Researcher: The target is cofilin, a fungal actin-binding protein: MSRSGVAVADESMKAFNDLKLGKKYKFVLYGLNDSKTEIIVKETSDAQDYDAFLEKLPEDDCLYAVYDFEYEIGGNEGKRSKIIFYTWSPDTAPVRAKMVYASSKDALRRALNGVSTDIQGTDFSEVAYESVLDRVSKGAGSH

The starting design is a 94-residue minibinder: SRNRRRYRELYRLLERLARRFGPQNPLVRFFLEMLMKEIRRQMRDGGDDDFSDLVRRFREHFEAFKEVFRRYSHSPRSEEFVRIMEEILDEFEQ

Modelled complex:
Amino acid sequence: MSRSGVAVADESMKAFNDLKLGKKYKFVLYGLNDSKTEIIVKETSDAQDYDAFLEKLPEDDCLYAVYDFEYEIGGNEGKRSKIIFYTWSPDTAPVRAKMVYASSKDALRRALNGVSTDIQGTDFSEVAYESVLDRVSKGAGSH
Amino acid sequence: SRNRRRYRELYRLLERLARRFGPQNPLVRFFLEMLMKEIRRQMRDGGDDDFSDLVRRFREHFEAFKEVFRRYSHSPRSEEFVRIMEEILDEFEQ
């Protein structure tokens, strides 16, 4: 048995690959099913505006997400993209939910090949565009 | 105040547990950070909560932690954490 008693649904893996390989989605939202036994897709989107993604993050509940984050390096280096994995656990979410999501993170994260950056969000400032841009541009290993 | 010394003592113990057990277990890390955050809030704000009430709330969170831990995030290393945390709470509840 994994370190968590939660499984990853086949559709969760398909949605990730559609984002990563197919470029079909800009972001995917994940959560647990009602029985808390399986990580399922809650929503997919091809909306290009980062604010559209932020608007999907509930103030009083947890989720995971992946985002195909595009950015420019050094102004003249062209565009790069990184796949970012988010754990969203806002302070106002129920404590038990936050514990279950913390425990279940590795089951999903281990299944997602090609994620370059992990972000833990407890409030919107930690996942704001500028904060994420700072993380991915510094973490790019160069400039 | 007398509560400040007890808050500081408990915080130091939780911090040592976080360094020892947190890197290997996200649930343990989350749990300890939650408790330490609450202690920092009490110390910063001169909190009106009696120290006994804080420890009672920590016990309640720990019981929820043990249920989630057993169901979702079990390991031999984490069993040692549970035993130590039980002893700490028992000590501070006296």

How does it sit?

Modeller: All structures and effects on binding here come from prediction, not laboratory measurement. The binder's second and third helices lie against cofilin's helix from V95 to D106. Binder residues L27, F30, F31, F65 and V68 surround target M99, while M34 and H61 cover target V95. The binder's K37 and E67 form salt bridges with cofilin's D91 and R96, respectively.

Researcher: Binder R71 only grazes target G5. How would you describe the impact of R71→E on binding?

Modeller: Negligible, the model predicts. Glutamate also just grazes G5, so the charge here seems to matter little. The starting design remains the current lead.

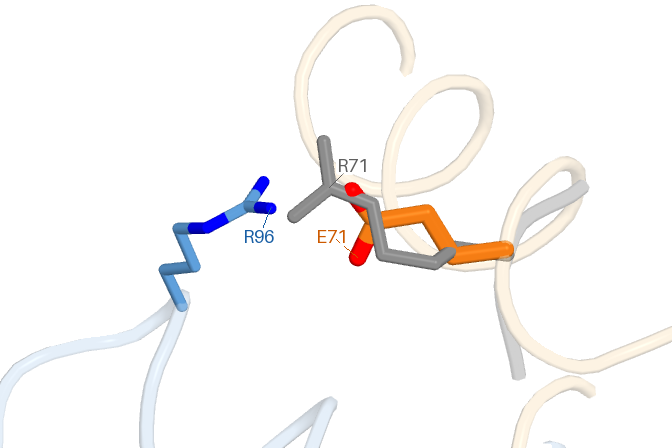
R71→E near target R96, with the old side chain gray, the new one orange and target residues blue. These views use one predicted model apiece and draw its polar contacts as dashes; the text counts only contacts that most of the models share.

Researcher: Binder Y72 rests on target V100 and hydrogen-bonds to the backbone of target K36. What's the verdict on Y72→W?

Modeller: Unfavourable, with weaker predicted binding. Tryptophan lies against K36 and V100, but the hydrogen bond is gone. A larger ring apparently cannot make up for tyrosine's hydroxyl.

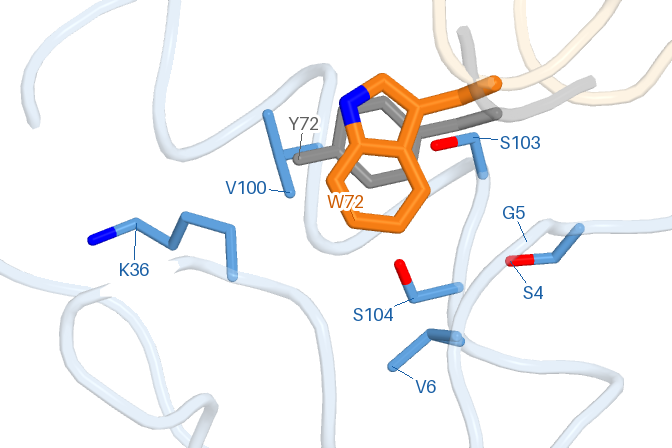
Y72→W with target V6, K36, V100 and S103.

Researcher: Next come P26→L, F30→S and S73→A together. F30 covers target K98, M99 and A102; P26 brushes target A102 and D106, and S73 target R3 and S103. Is this variant going to bind worse?

Modeller: Yes, far worse by prediction, and the model finds no reliable placement for it. Losing F30's broad nonpolar surface is a plausible cause, though the three mutations aren't separated.

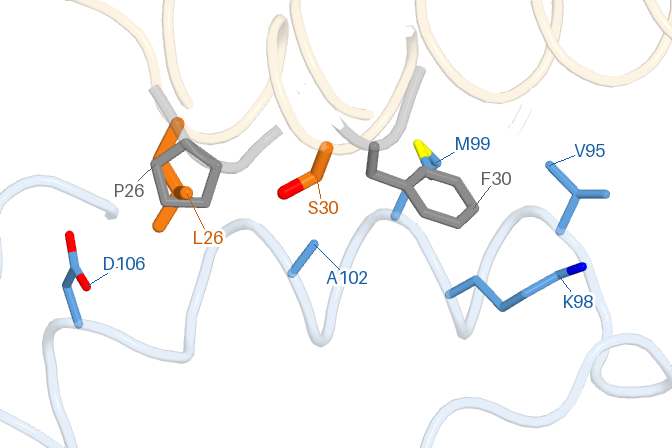
F30→S and P26→L with target K98, M99, A102 and D106.

Researcher: Binder K37 pairs with target D91. What impact does K37→R have?

Modeller: A negative one, the model suggests. Arginine keeps the charge but makes no lasting contact with cofilin. Its longer, flat-ended side chain may fit this salt bridge poorly.

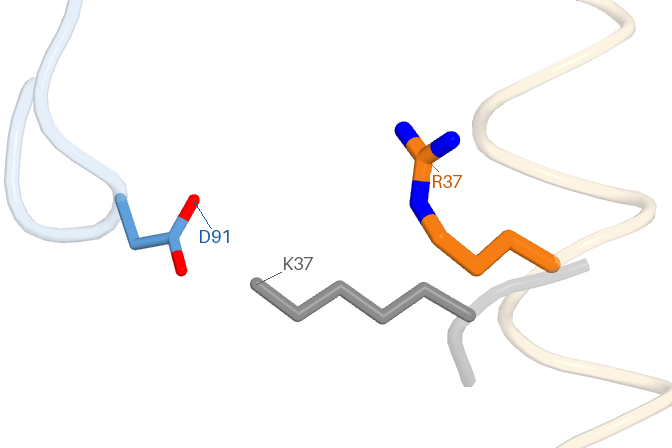
K37→R with target D91.

Researcher: Binder L27 sits on target M99, A64 skims R96 and M99, and E67 pairs with R96. What's the verdict on L27→V, A64→Y and E67→Q?

Modeller: Very unfavourable: predicted binding falls sharply, and the binding position becomes uncertain. Valine has less reach, tyrosine may crowd the interface and glutamine lacks the charge for a salt bridge. Any of these could contribute.

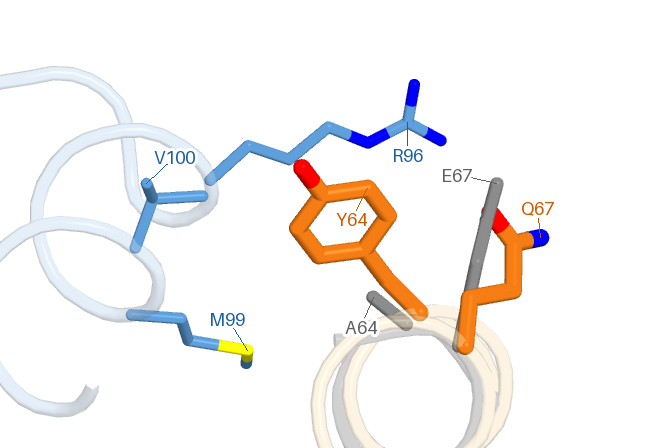
A64→Y and E67→Q with target R96, M99 and V100.

Researcher: Is F30→Y alone, at the ring covering target K98, M99 and A102, going to bind worse?

Modeller: Yes, it is predicted to. Tyrosine meets the same three residues, so the contacts don't explain the drop. Perhaps its hydroxyl is costly to shield from water here.

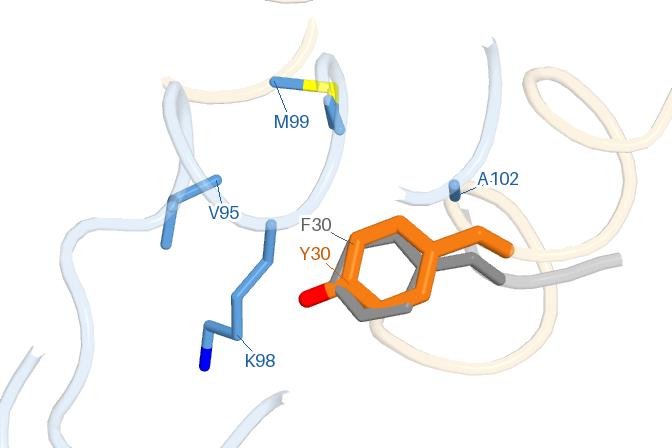
F30→Y with target V95, K98, M99 and A102.

Researcher: Binder F31 lies on target M99, Y72 holds K36 and V100, and S73 grazes R3 and S103. How would you describe the impact of F31→Y, Y72→H and S73→A?

Modeller: Strongly negative in the prediction, with no dependable bound arrangement. A hydroxyl near M99, or histidine falling short of the K36 backbone, could be responsible, but no single mutation can be blamed.

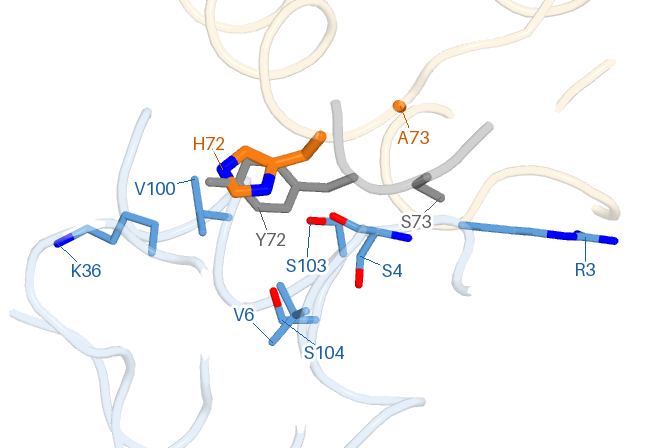
Y72→H and S73→A with target R3, K36, V100 and S103.

Researcher: Binder A64 hardly reaches target R96 and M99. What's the verdict on A64→I?

Modeller: Favourable: predicted binding improves. Isoleucine settles against both residues, probably filling space that alanine leaves beside the methionine and the nonpolar stem of the arginine. This variant becomes the current lead.

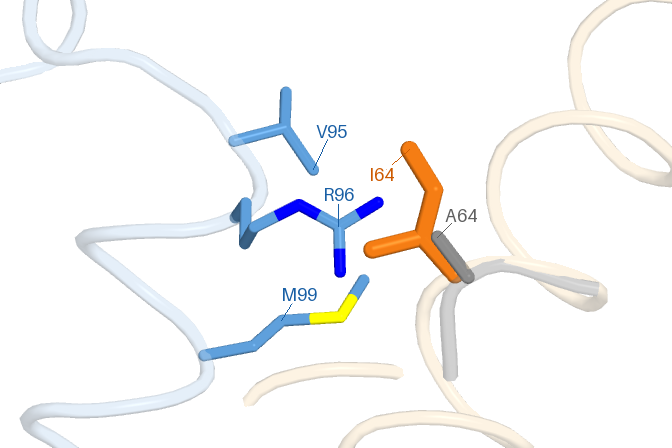
A64→I with target V95, R96 and M99.

Researcher: In the current lead, the binder's loop residue S73 brushes target S2 and S103. Is S73→N going to bind worse?

Modeller: No, about equally, according to the model. Asparagine only brushes target S4, so this edge position probably contributes little. S73 stays.

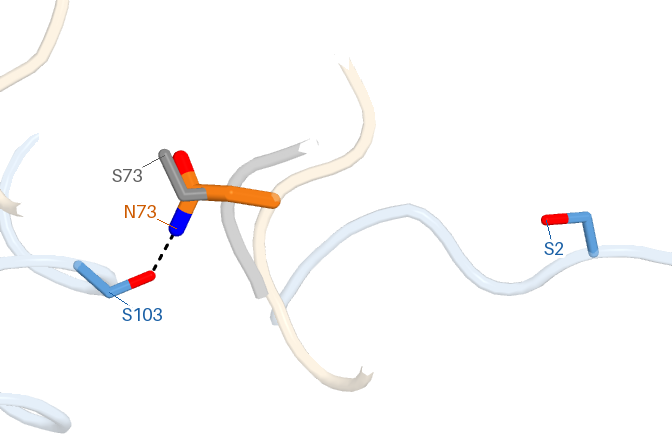
S73→N with target S2 and S103.

Researcher: Binder R71 now hydrogen-bonds to the backbone of target S35. What is the impact of R71→K?

Modeller: Predicted to be negligible. Lysine loses that bond and forms no stable replacement. Together with the glutamate variant, this suggests that position 71 is dispensable for binding, perhaps because water competes for its bond. The current lead keeps R71.

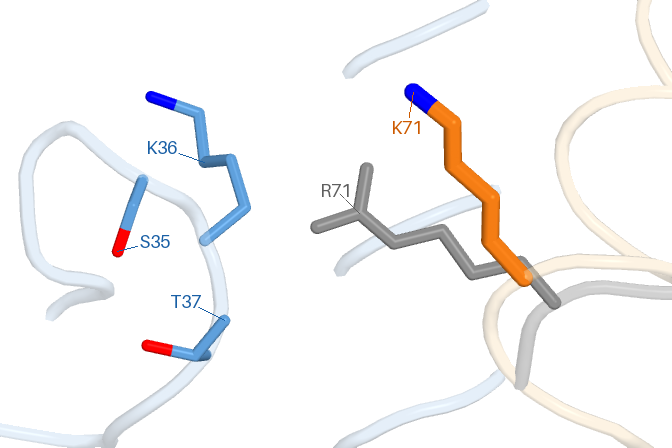
R71→K with target S35, K36 and T37.

Researcher: Binder F31 presses on target M99. What's the verdict on F31→D?

Modeller: Unfavourable, with much weaker predicted binding. Aspartate scarcely reaches M99, and binder M34 loses target V95, although I64 picks it up. Replacing a large nonpolar ring with a short, charged group probably disrupts the hydrophobic cluster.

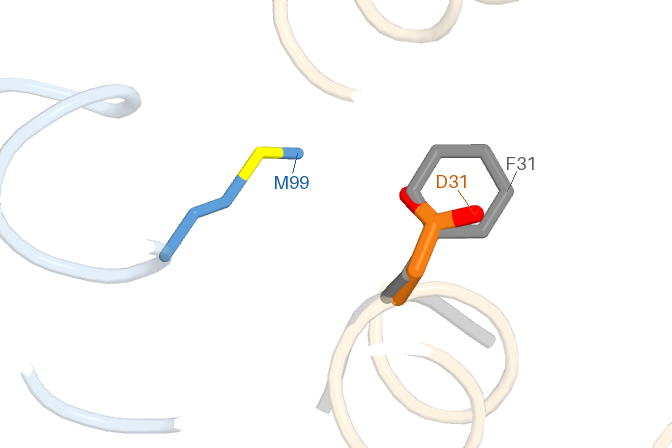
F31→D with target M99.

Researcher: Binder P26 skims target A102 and D106, while E87 and I88, in the fourth helix, have no regular contact with cofilin. Is the variant with P26→N, E87→R and I88→V going to bind worse?

Modeller: No, it is predicted to bind better, and all three mutations enter the current lead. N26 hydrogen-bonds to D106, which proline's side chain cannot do, while R87 and V88 stay off the target. The new bond is the likeliest explanation, but no variant isolates it.

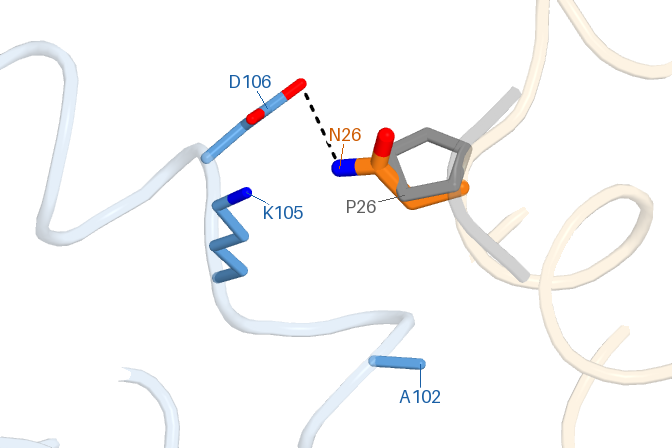
P26→N with target A102, K105 and D106.

Researcher: Binder H61 rests on target V95; L54 and E93 make no lasting contact. How would you describe the impact of L54→Q, H61→Y and E93→A?

Modeller: Negligible, as modelled, so they aren't kept. Y61 still rests on V95, and the other two stay clear of cofilin. Either ring seems able to cover that valine.

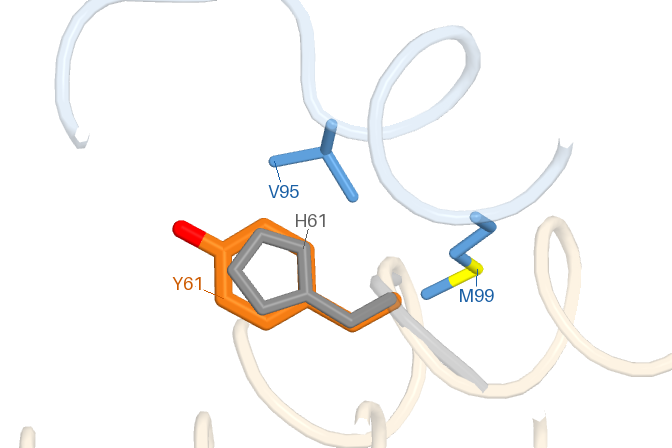
H61→Y with target V95 and M99.

Researcher: Binder L27 lies against target M99. What's the verdict on L27→I?

Modeller: Unfavourable: predicted binding weakens. Isoleucine keeps M99 and adds target S103, but binder Y72 loses the contact it has with S103 in the current lead. Branching closer to the backbone may disturb how these neighbours fit together.

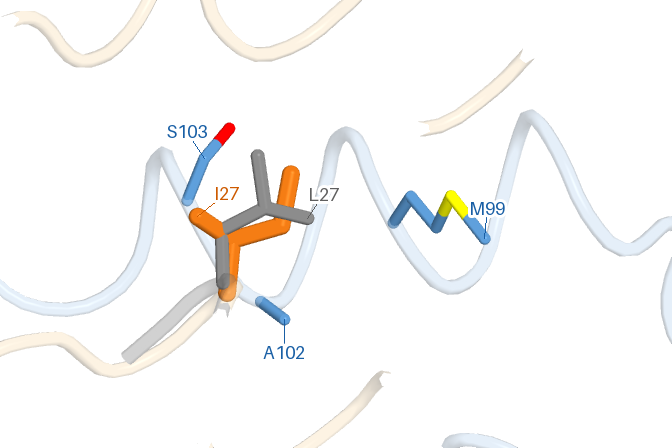
L27→I with target M99, A102 and S103.

Researcher: Binder S52, in the third helix, makes no consistent contact with cofilin. Is S52→R going to bind worse?

Modeller: No, binding is expected to be about equal. Arginine finds no partner either, presumably because the position is too distant. S52 stays.

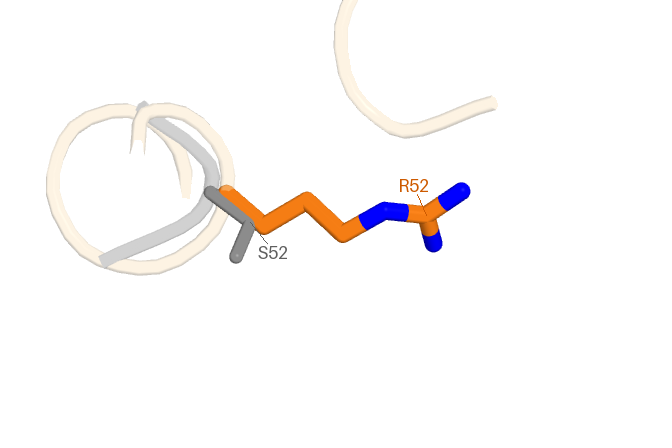
S52→R, with no target residue close enough to show.

Researcher: Binder R56, on that same helix, is also off the interface. What impact does R56→A have?

Modeller: Negligible, the model indicates. Alanine is likewise out of contact, so there seems to be nothing to gain or lose. The current lead is unchanged.

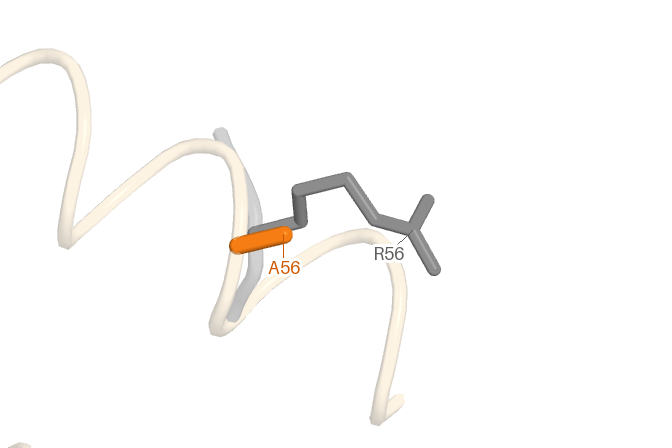
R56→A, with no target residue nearby.

Researcher: Binder F30 covers target K98, M99 and A102, H61 covers V95, and I64 meets R96 and M99. What's the verdict on F30→Y, H61→V and I64→Y?

Modeller: Very unfavourable, with far weaker predicted binding. Y30 keeps its partners, but V61 leaves V95 and only grazes M99, Y64 barely meets R96 and M99, and binder F31 loses M99. The cluster appears to loosen. F30→Y is unfavourable by itself, but the other mutations' shares are unknown.

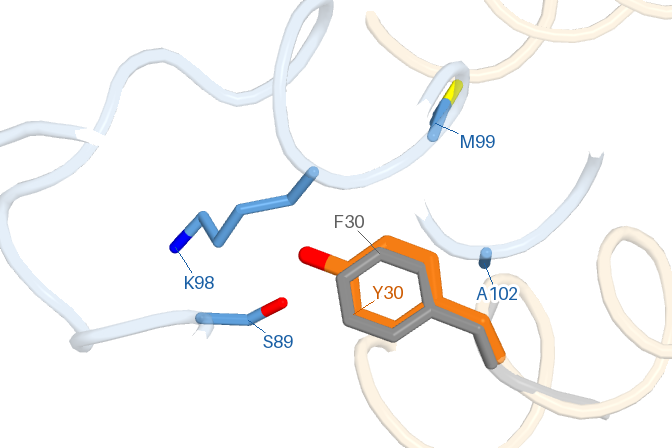
F30→Y with target S89, K98, M99 and A102.

Researcher: Which design is best overall?

Modeller: The one carrying P26→N, A64→I, E87→R and I88→V, which is predicted to bind far better than the start, with a confidently modelled interface: SRNRRRYRELYRLLERLARRFGPQNNLVRFFLEMLMKEIRRQMRDGGDDDFSDLVRRFREHFEIFKEVFRRYSHSPRSEEFVRIMERVLDEFEQ

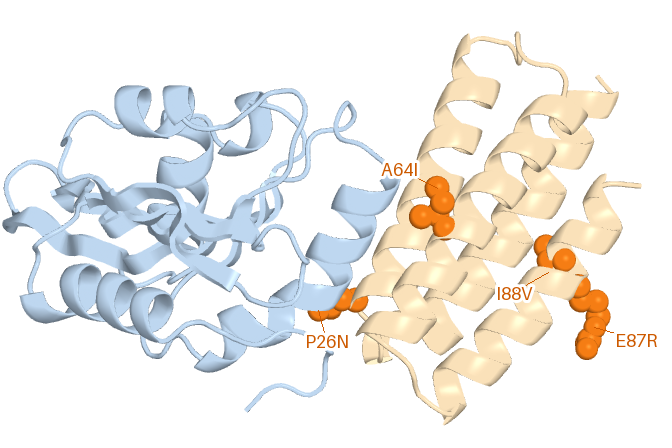
The final complex, with cofilin pale blue, the binder pale orange and side chains that differ from the start as orange spheres.

Researcher: So what does cofilin want from a binder?

Modeller: The predictions favour a close-fitting nonpolar cluster around target M99: leucine at binder position 27, phenylalanine at 30 and 31, and isoleucine at 64, alongside F65 and V68. Binder M34 and a ring at 61 cover target V95.

Around that core, they favour lysine at 37 for target D91 and tyrosine at 72 for the target's K36 backbone. The best design also pairs binder E67 with target R96 and binder N26 with target D106, though neither position is varied alone. Binder positions 52, 56, 71 and 73 appear tolerant.

They argue against aspartate at 31 and a hydroxyl on the ring at 30, and tyrosine at 64 appears only in poorly faring combinations. Even conservative swaps such as L27→I, K37→R and Y72→W weaken predicted binding, so shape seems to matter here as well as chemical class.